The target was an acyl carrier protein from unclassified Flavobacteriales: MEGLFQQIQELMREVFENKQLIITNETSAKEIAEWNSLNHVLFIAAIEKKFNVSFTLDEMISFANVGDIVTCLKTKI

The starting binder was a nanobody, numbered here sequentially rather than by an antibody scheme: QVQLQESGGGLVQAGGSLRLSCAASGRIPKRGPDGWFRQAPGKEREFVAAITGSGKVTKYVDSVKGRFTISRDNSKNTVYLEMNSLKPEDTAVYYCGAEVYDRRSGNGKSSHEYWGQGTQVTVSS

Folding the sequences together gives this model.
């Protein structure tokens, strides 16, 4: 089974339309030009759909990096 | 650089429908996501809907879910907002916002944000 982290990377590649993206837990919007406000909302929406979960607004605005998103996602699956 | 032009606004009775268009022109290095926003008199601009550059992922504000549909036609560089079951509360100037990337990934620079001039939507009771 493909790991959770790899699945998140593939979603980010799809949403941001950048197949070369490589992420770590520390990866943030500072390193990725495509990670703007609109794509953040759309990336979170893609995760919600893929895993059938919901994030609150407070959770969405609190995410500082990929690791925060993955940690929060784990509490919901 | 990039110019956005909204069209399709107008006056409609409650329960009616409108389709907004946002055509992009000019130099577009790399098209990113697009969004629709609206601003009623005396209020701040609020998010309505967004769509990825590919068109595969969308997001809506809760108040319009099931009534509005965002879509895009990349061959025409145009984004649409189909608005059905319109309510007086939907009355606002609707703005198209687009993000355009000025560099390849790995540079760390943010995208550039572009806005149209707005199109008025008025929903009478």
């Amino acid at each position: 089974m493909e790991g959770l982290f790899q699945q998140i990377q593939e979603l980010m590649r799809e949403v941001f339309e950048n197949k070369q993206l490589i992420i770590t837990n520390e990866t943030s919007a500072k390193e990725i030009a495509e990670w703007n406000s609109l794509n953040h909302v759309l990336f979170i929406a893609a995760i919600e759909k893929k895993f059938n979960v919901s994030f609150t607004l407070d959770e969405m605005i609190s995410f500082a990096n990929v690791g925060d998103i993955v940690t929060c996602l784990k509490t919901k699956i | 650089q990039v110019q956005l032009q909204e069209s399709g606004g107008g006056l409609v009775q409650a329960g009616g429908s409108l389709r907004l268009s946002c055509a992009a022109s000019g130099r577009i290095p790399k098209r990113g996501p697009d969004g629709w926003f609206r601003q009623a008199p005396g209020k701040e601009r609020e998010f309505v809907a967004a769509i990825t550059g590919s068109g595969k992922v969308t997001k809506y504000v809760d108040s319009v879910k099931g009534r509005f549909t965002i879509s895009r036609d990349n061959s025409k560089n145009t984004v649409y907002l189909e608005m059905n079951s319109l309510k007086p509360e939907d009355t606002a100037v609707y703005y198209c916002g687009a993000e355009v990337y000025d560099r390849r990934s790995g540079n760390g620079k943010s995208s550039h944000e572009y806005w149209g001039q707005g199109t008025q939507v008025t929903v009478s009771s």

The site combined a hydrophobic helical face (target L38, V41, L42, A45 and A46) with a polar, acidic rim (target E17, E34, N36 and N39). Binder P33 and framework F37 rested on target L38, while CDR2 covered the rest of that face and reached E17. CDR3 met target E34, N36 and N39. All structures and binding outcomes here came from computation, and none from experiment. Each mutant was built on and compared with the reference, the best design up to that point.

T52Y in CDR2 was predicted to weaken binding greatly. The threonine had sat against target L42, and with tyrosine the nanobody could not be placed reliably, suggesting too little room for a ring.

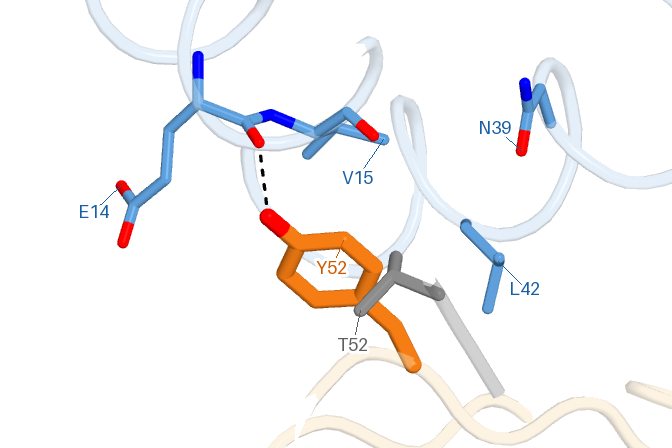
T52Y near target V15, N39 and L42, with the old side chain gray, the new one orange and target residues blue. Here and below, any dashes link polar atoms that lie close in one sampled model; the text follows the consensus of the predictions, so the two can differ.

For P33E+T58L, predicted binding was much weaker. In CDR1, P33 had lain against target L38 and N39, whereas CDR2's T58 only grazed L42 and A45. No dependable binding mode emerged. A charge beside target L38 may have been costly, but neither substitution was isolated.

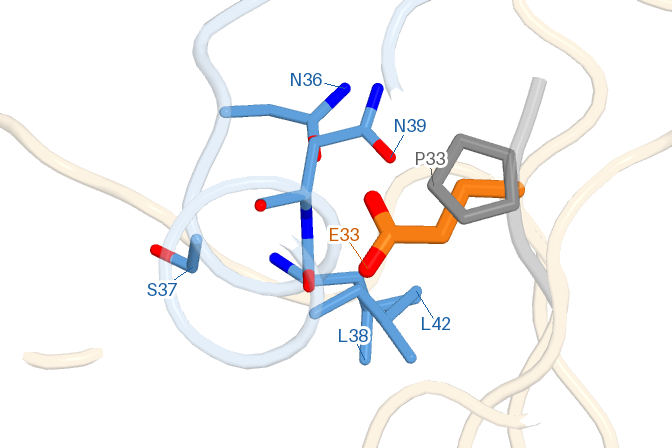
P33E, overlaid on the reference pose, near target L38, N39 and L42.

P33L+T58V was also expected to reduce affinity sharply, and its placement was uncertain. Keeping position 33 nonpolar beside target L38 did not suffice in this pair, so proline's compact shape or rigid backbone may have mattered.

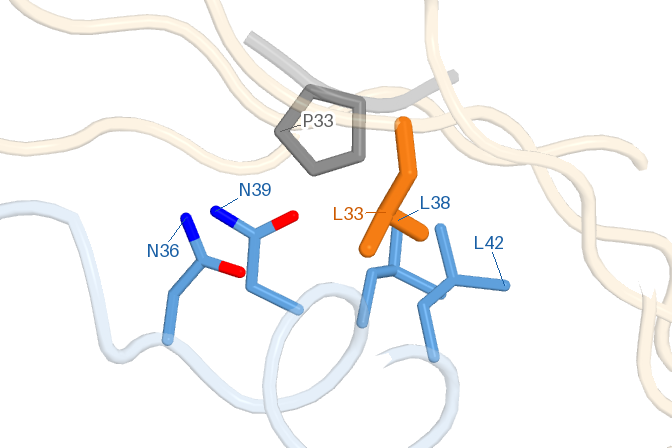
P33L beside target N36, L38 and N39.

With P33W+S54D, predicted affinity decreased steeply. Binder S54 had made a backbone hydrogen bond to target E17, and the mutant found no convincing orientation. Crowding at target L38 and repulsion between aspartate and E17 were both plausible causes.

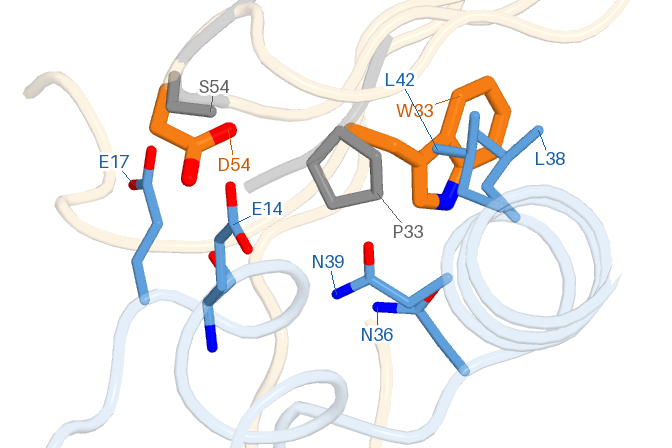
P33W+S54D, overlaid on the reference pose, near target E17, L38 and N39.

I51F+S110A was predicted to bind far more weakly. Binder I51 had only brushed target L42, as S110 had A33. These marginal contacts did not explain the loss, and the mutant gave no trustworthy complex to inspect.

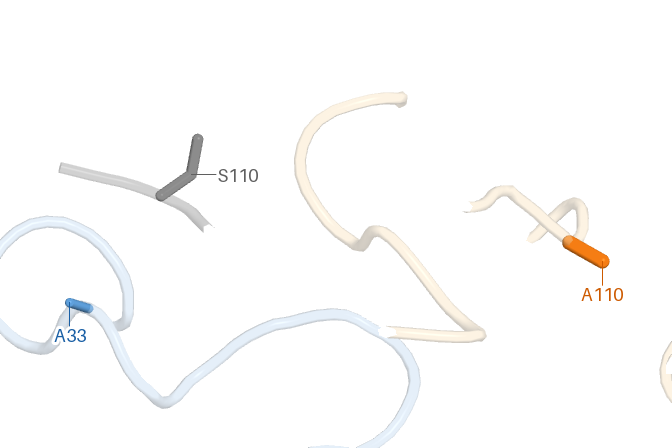
S110A, overlaid on the reference pose, near target A33.

R104N in CDR3 was expected to enhance affinity, and this mutant became the reference. Neither arginine nor asparagine touched the target consistently, so the contacts left the gain unexplained.

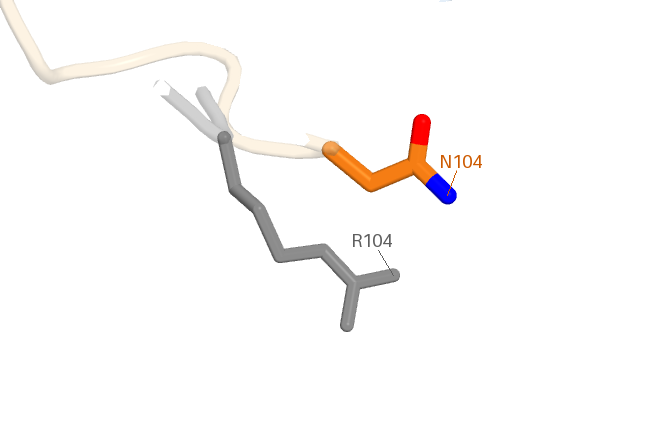
R104N, with the old binder overlaid on the new pose and no target residue close enough to draw.

T58N+Y101R was predicted to weaken binding severely. Binder Y101 had leaned on target E34 and hydrogen-bonded to N39, while T58 was peripheral. Although arginine might have complemented the acidic rim, the pair yielded no credible arrangement on the target.

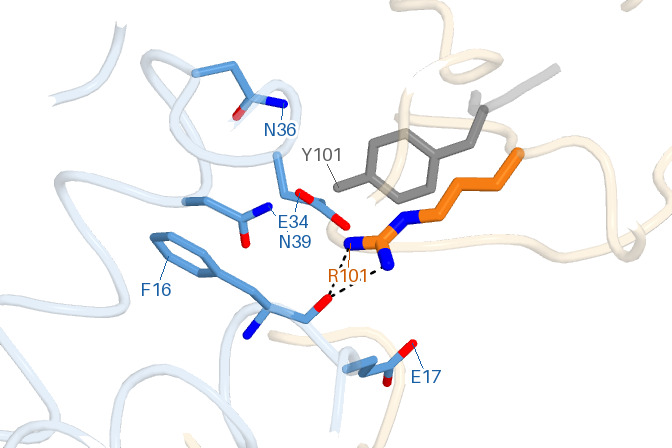
Y101R near target E17, E34 and N39.

Predicted affinity decreased with Y101P. Proline still met target E34 but lost the hydrogen bond to N39. New contacts, from binder E99 to target L38 and a salt bridge from binder R103 to E34, apparently did not compensate.

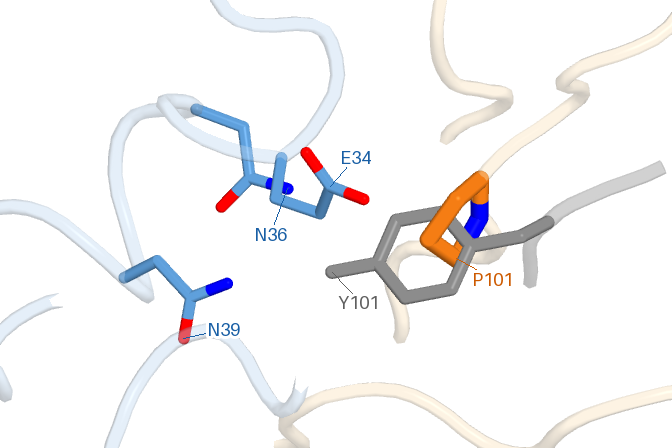
Y101P beside target E34, N36 and N39.

S110A alone left predicted binding about the same and was not kept. Alanine skimmed target A33 as serine had, and binder G53 gained a backbone hydrogen bond to E17. This pointed to I51F as the likelier problem in the earlier pair, though the reference had since changed.

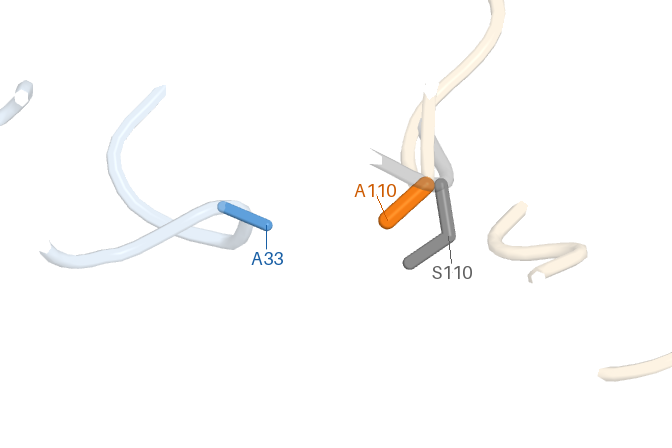
S110A beside target A33.

Y101F was predicted to bind more weakly. The ring stayed against target E34, but without the hydroxyl the hydrogen bond to N39 disappeared. So small a chemical change suggested that this bond contributed in the reference.

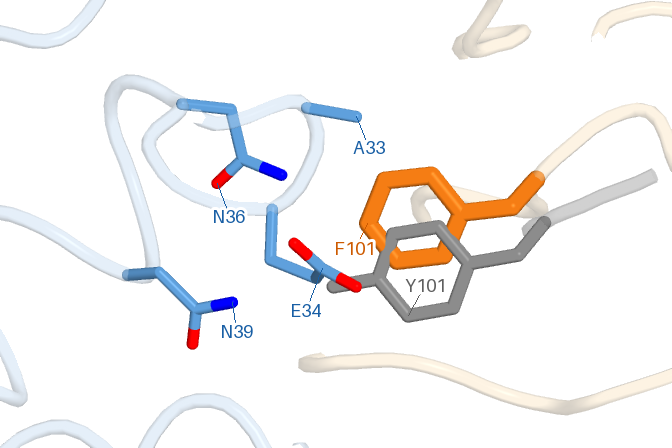
Y101F near target E34, N36 and N39.

K30R in CDR1 was predicted to strengthen binding and joined R104N in the reference. Lysine had hydrogen-bonded to the backbone of target E17. Arginine bonded to the backbones of F16 and E17, lay against E34 and formed a salt bridge with it, probably because its broad guanidinium group could serve several partners at once. Binder S54 also settled against target E17 and Y101 bonded to N36, while V57 left A46.

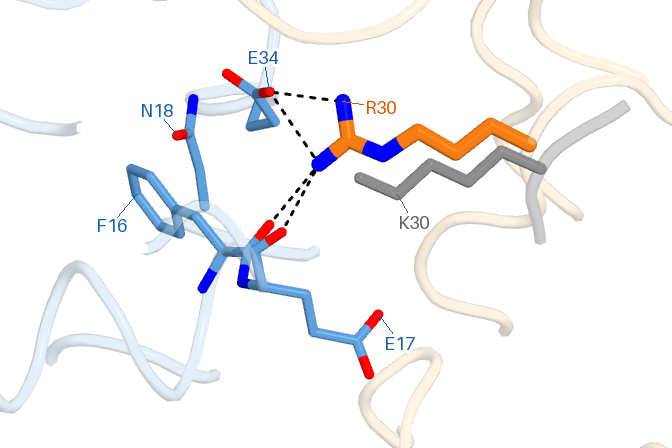
K30R among target F16, E17, N18 and E34.

T52I was expected to reduce affinity. Isoleucine touched target V15 and L42, as threonine by then did. Binder G53 gained a backbone hydrogen bond to target E17 while S54 lost its packing there, hinting that the extra bulk shifted the loop.

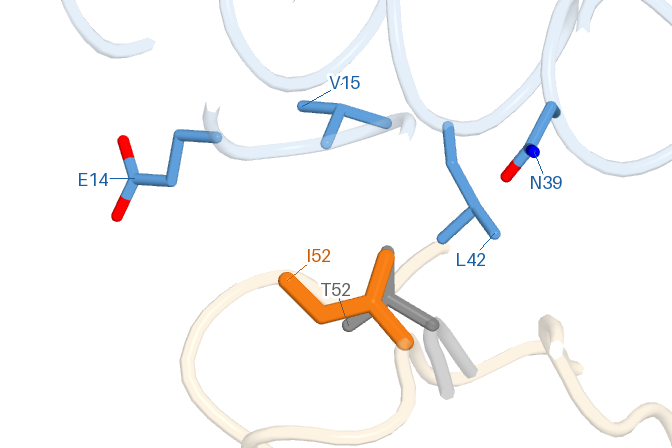
T52I near target V15, N39 and L42.

Predicted binding was far weaker for R31L+S54G, which could not be positioned with confidence. Binder R31 had scarcely reached target E17, whereas S54 had both bonded to it and rested on it. Glycine may have loosened CDR2, and losing a positive charge near E17 may also have hurt.

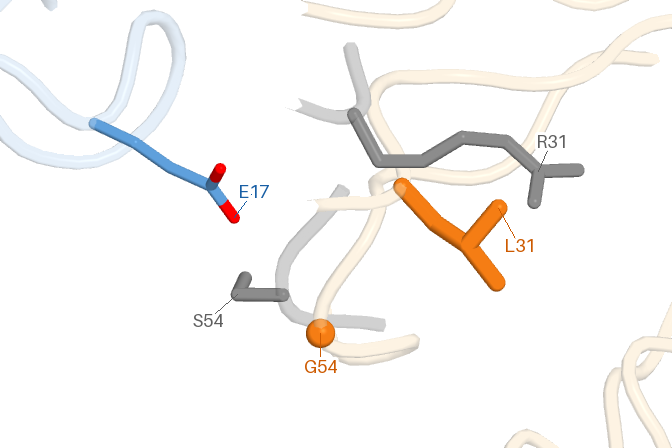
R31L+S54G around target E17.

D34L+S111G made little difference to predicted affinity and was not retained. Binder position 34 remained at the fringe of target L38, and glycine gave up serine's faint contacts with A33 and N36. Binder R31 gained a salt bridge to target E17 and V57 met A45 and A46, but R30 lost its backbone bonds and its packing on E34, perhaps an even trade.

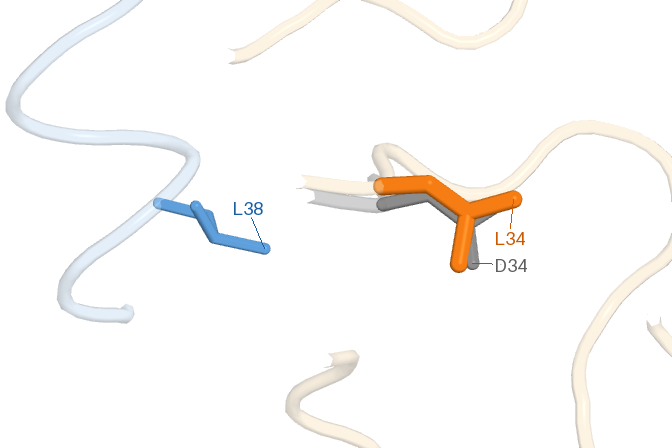
Binder D34L beside target L38.

K59H in CDR2 left predicted binding essentially unchanged, so lysine stayed. Histidine preserved contact with target V41 and A45 but not the salt bridge to E48, which therefore seemed dispensable. Nearby contacts also shifted, with binder F47 reaching target V41 and T52 leaving L42.

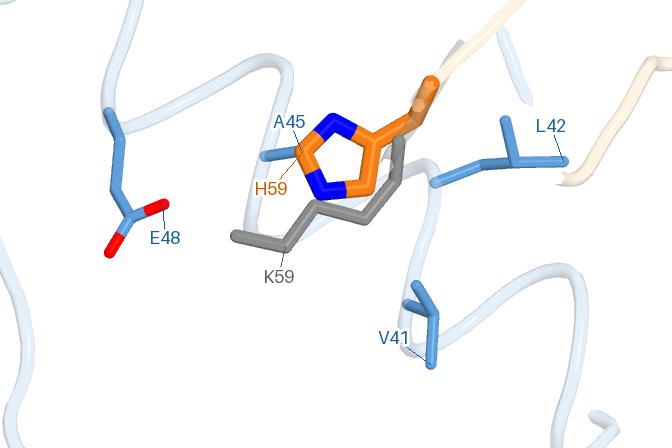
K59H near target V41, A45 and E48.

A50L+V57Y was predicted to bind about as tightly as the reference and was set aside. Both original residues had touched target L42. Leucine added V41, while tyrosine moved to L11, E14, V15 and A46 and hydrogen-bonded to E14. Binder K56 formed a salt bridge with target E14, and T52 lost V15. Wider coverage brought no clear predicted benefit.

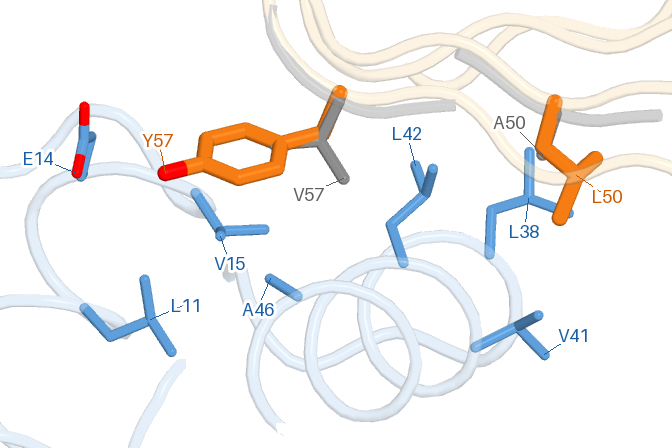
A50L+V57Y near target L11, E14, V15, V41, L42 and A46.

G97I+Y101W was expected to reduce affinity greatly. Isoleucine pressed against target L38, which glycine had hardly reached. Tryptophan kept contact with target E34 but lost tyrosine's hydrogen bonds to N36 and N39. Either the added bulk or the missing bonds could have been responsible.

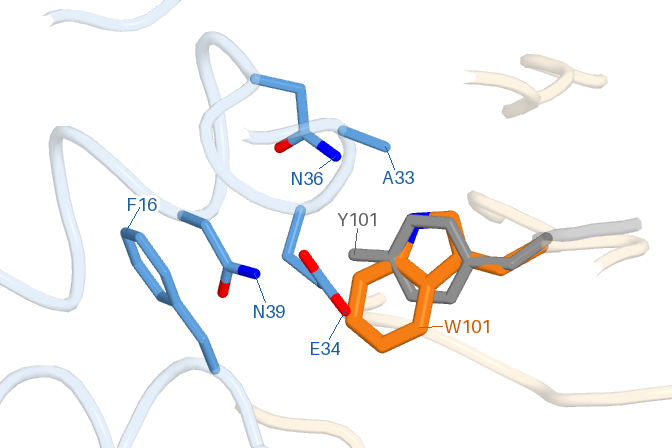
Y101W near target E34, N36 and N39.

Predicted affinity increased with T52S+E99Q, and both entered the reference. Serine touched target V15 and L42 more lightly than threonine had, while glutamine lay against N36 just as glutamate had. Less crowding in CDR2 or less negative charge facing an acidic rim could have helped, but the effects were not separated.

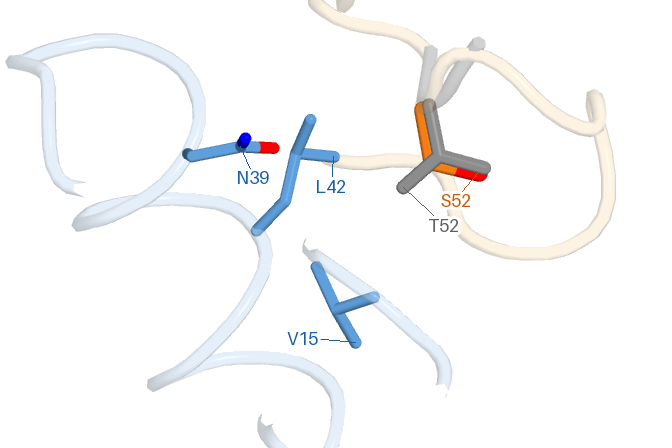
T52S near target V15, N39 and L42.

K56R+Y101V left predicted affinity roughly level and was not adopted. Unlike the lysine, which had no persistent contact, arginine formed a salt bridge with target E14. Valine met target A33 and E34 but lost the bond to N39. Binder R31, V57 and Q99 gained contacts with target E17, A46 and S37, respectively, so gains elsewhere may have offset the missing hydroxyl.

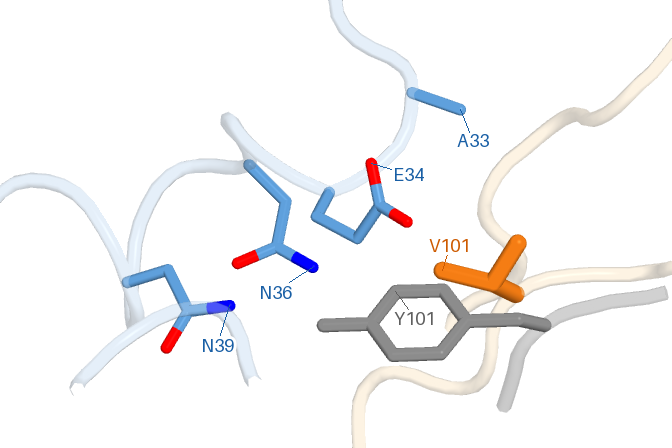
Y101V near target A33, E34 and N39.

The best design carried K30R+T52S+E99Q+R104N: QVQLQESGGGLVQAGGSLRLSCAASGRIPRRGPDGWFRQAPGKEREFVAAISGSGKVTKYVDSVKGRFTISRDNSKNTVYLEMNSLKPEDTAVYYCGAQVYDRNSGNGKSSHEYWGQGTQVTVSS

It was predicted to bind far more tightly than the starting nanobody, with moderate confidence in the modelled interface.

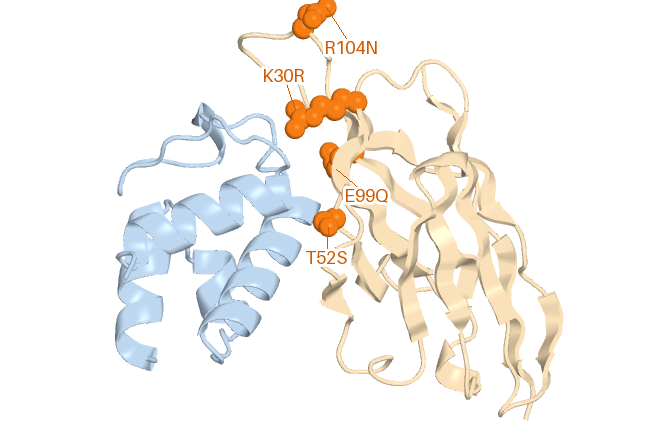
The final complex, with the target pale blue, the binder pale orange and side chains changed from the start as orange spheres.

Overall, the predictions favored compact nonpolar residues over target L38 and L42, supplied by binder P33, A50 and V57 alongside framework F37, with hydrogen bonding around the rim. Arginine at binder position 30 gave the best-explained gain, engaging target E34 and the backbone of F16 and E17. Binder S54 held target E17, and Y101 linked E34 with N39. Losing that tyrosine was tolerated only in K56R+Y101V. Position 59 accepted lysine or histidine against target V41 and A45. Small S52 and neutral Q99 were favored as a pair, and N104 for no visible reason. The predictions argued against larger side chains at 52 and against removing the Y101 hydroxyl without compensation. They also disfavored replacing P33 or S54 and enlarging 51 or 97, though that evidence came only from paired substitutions.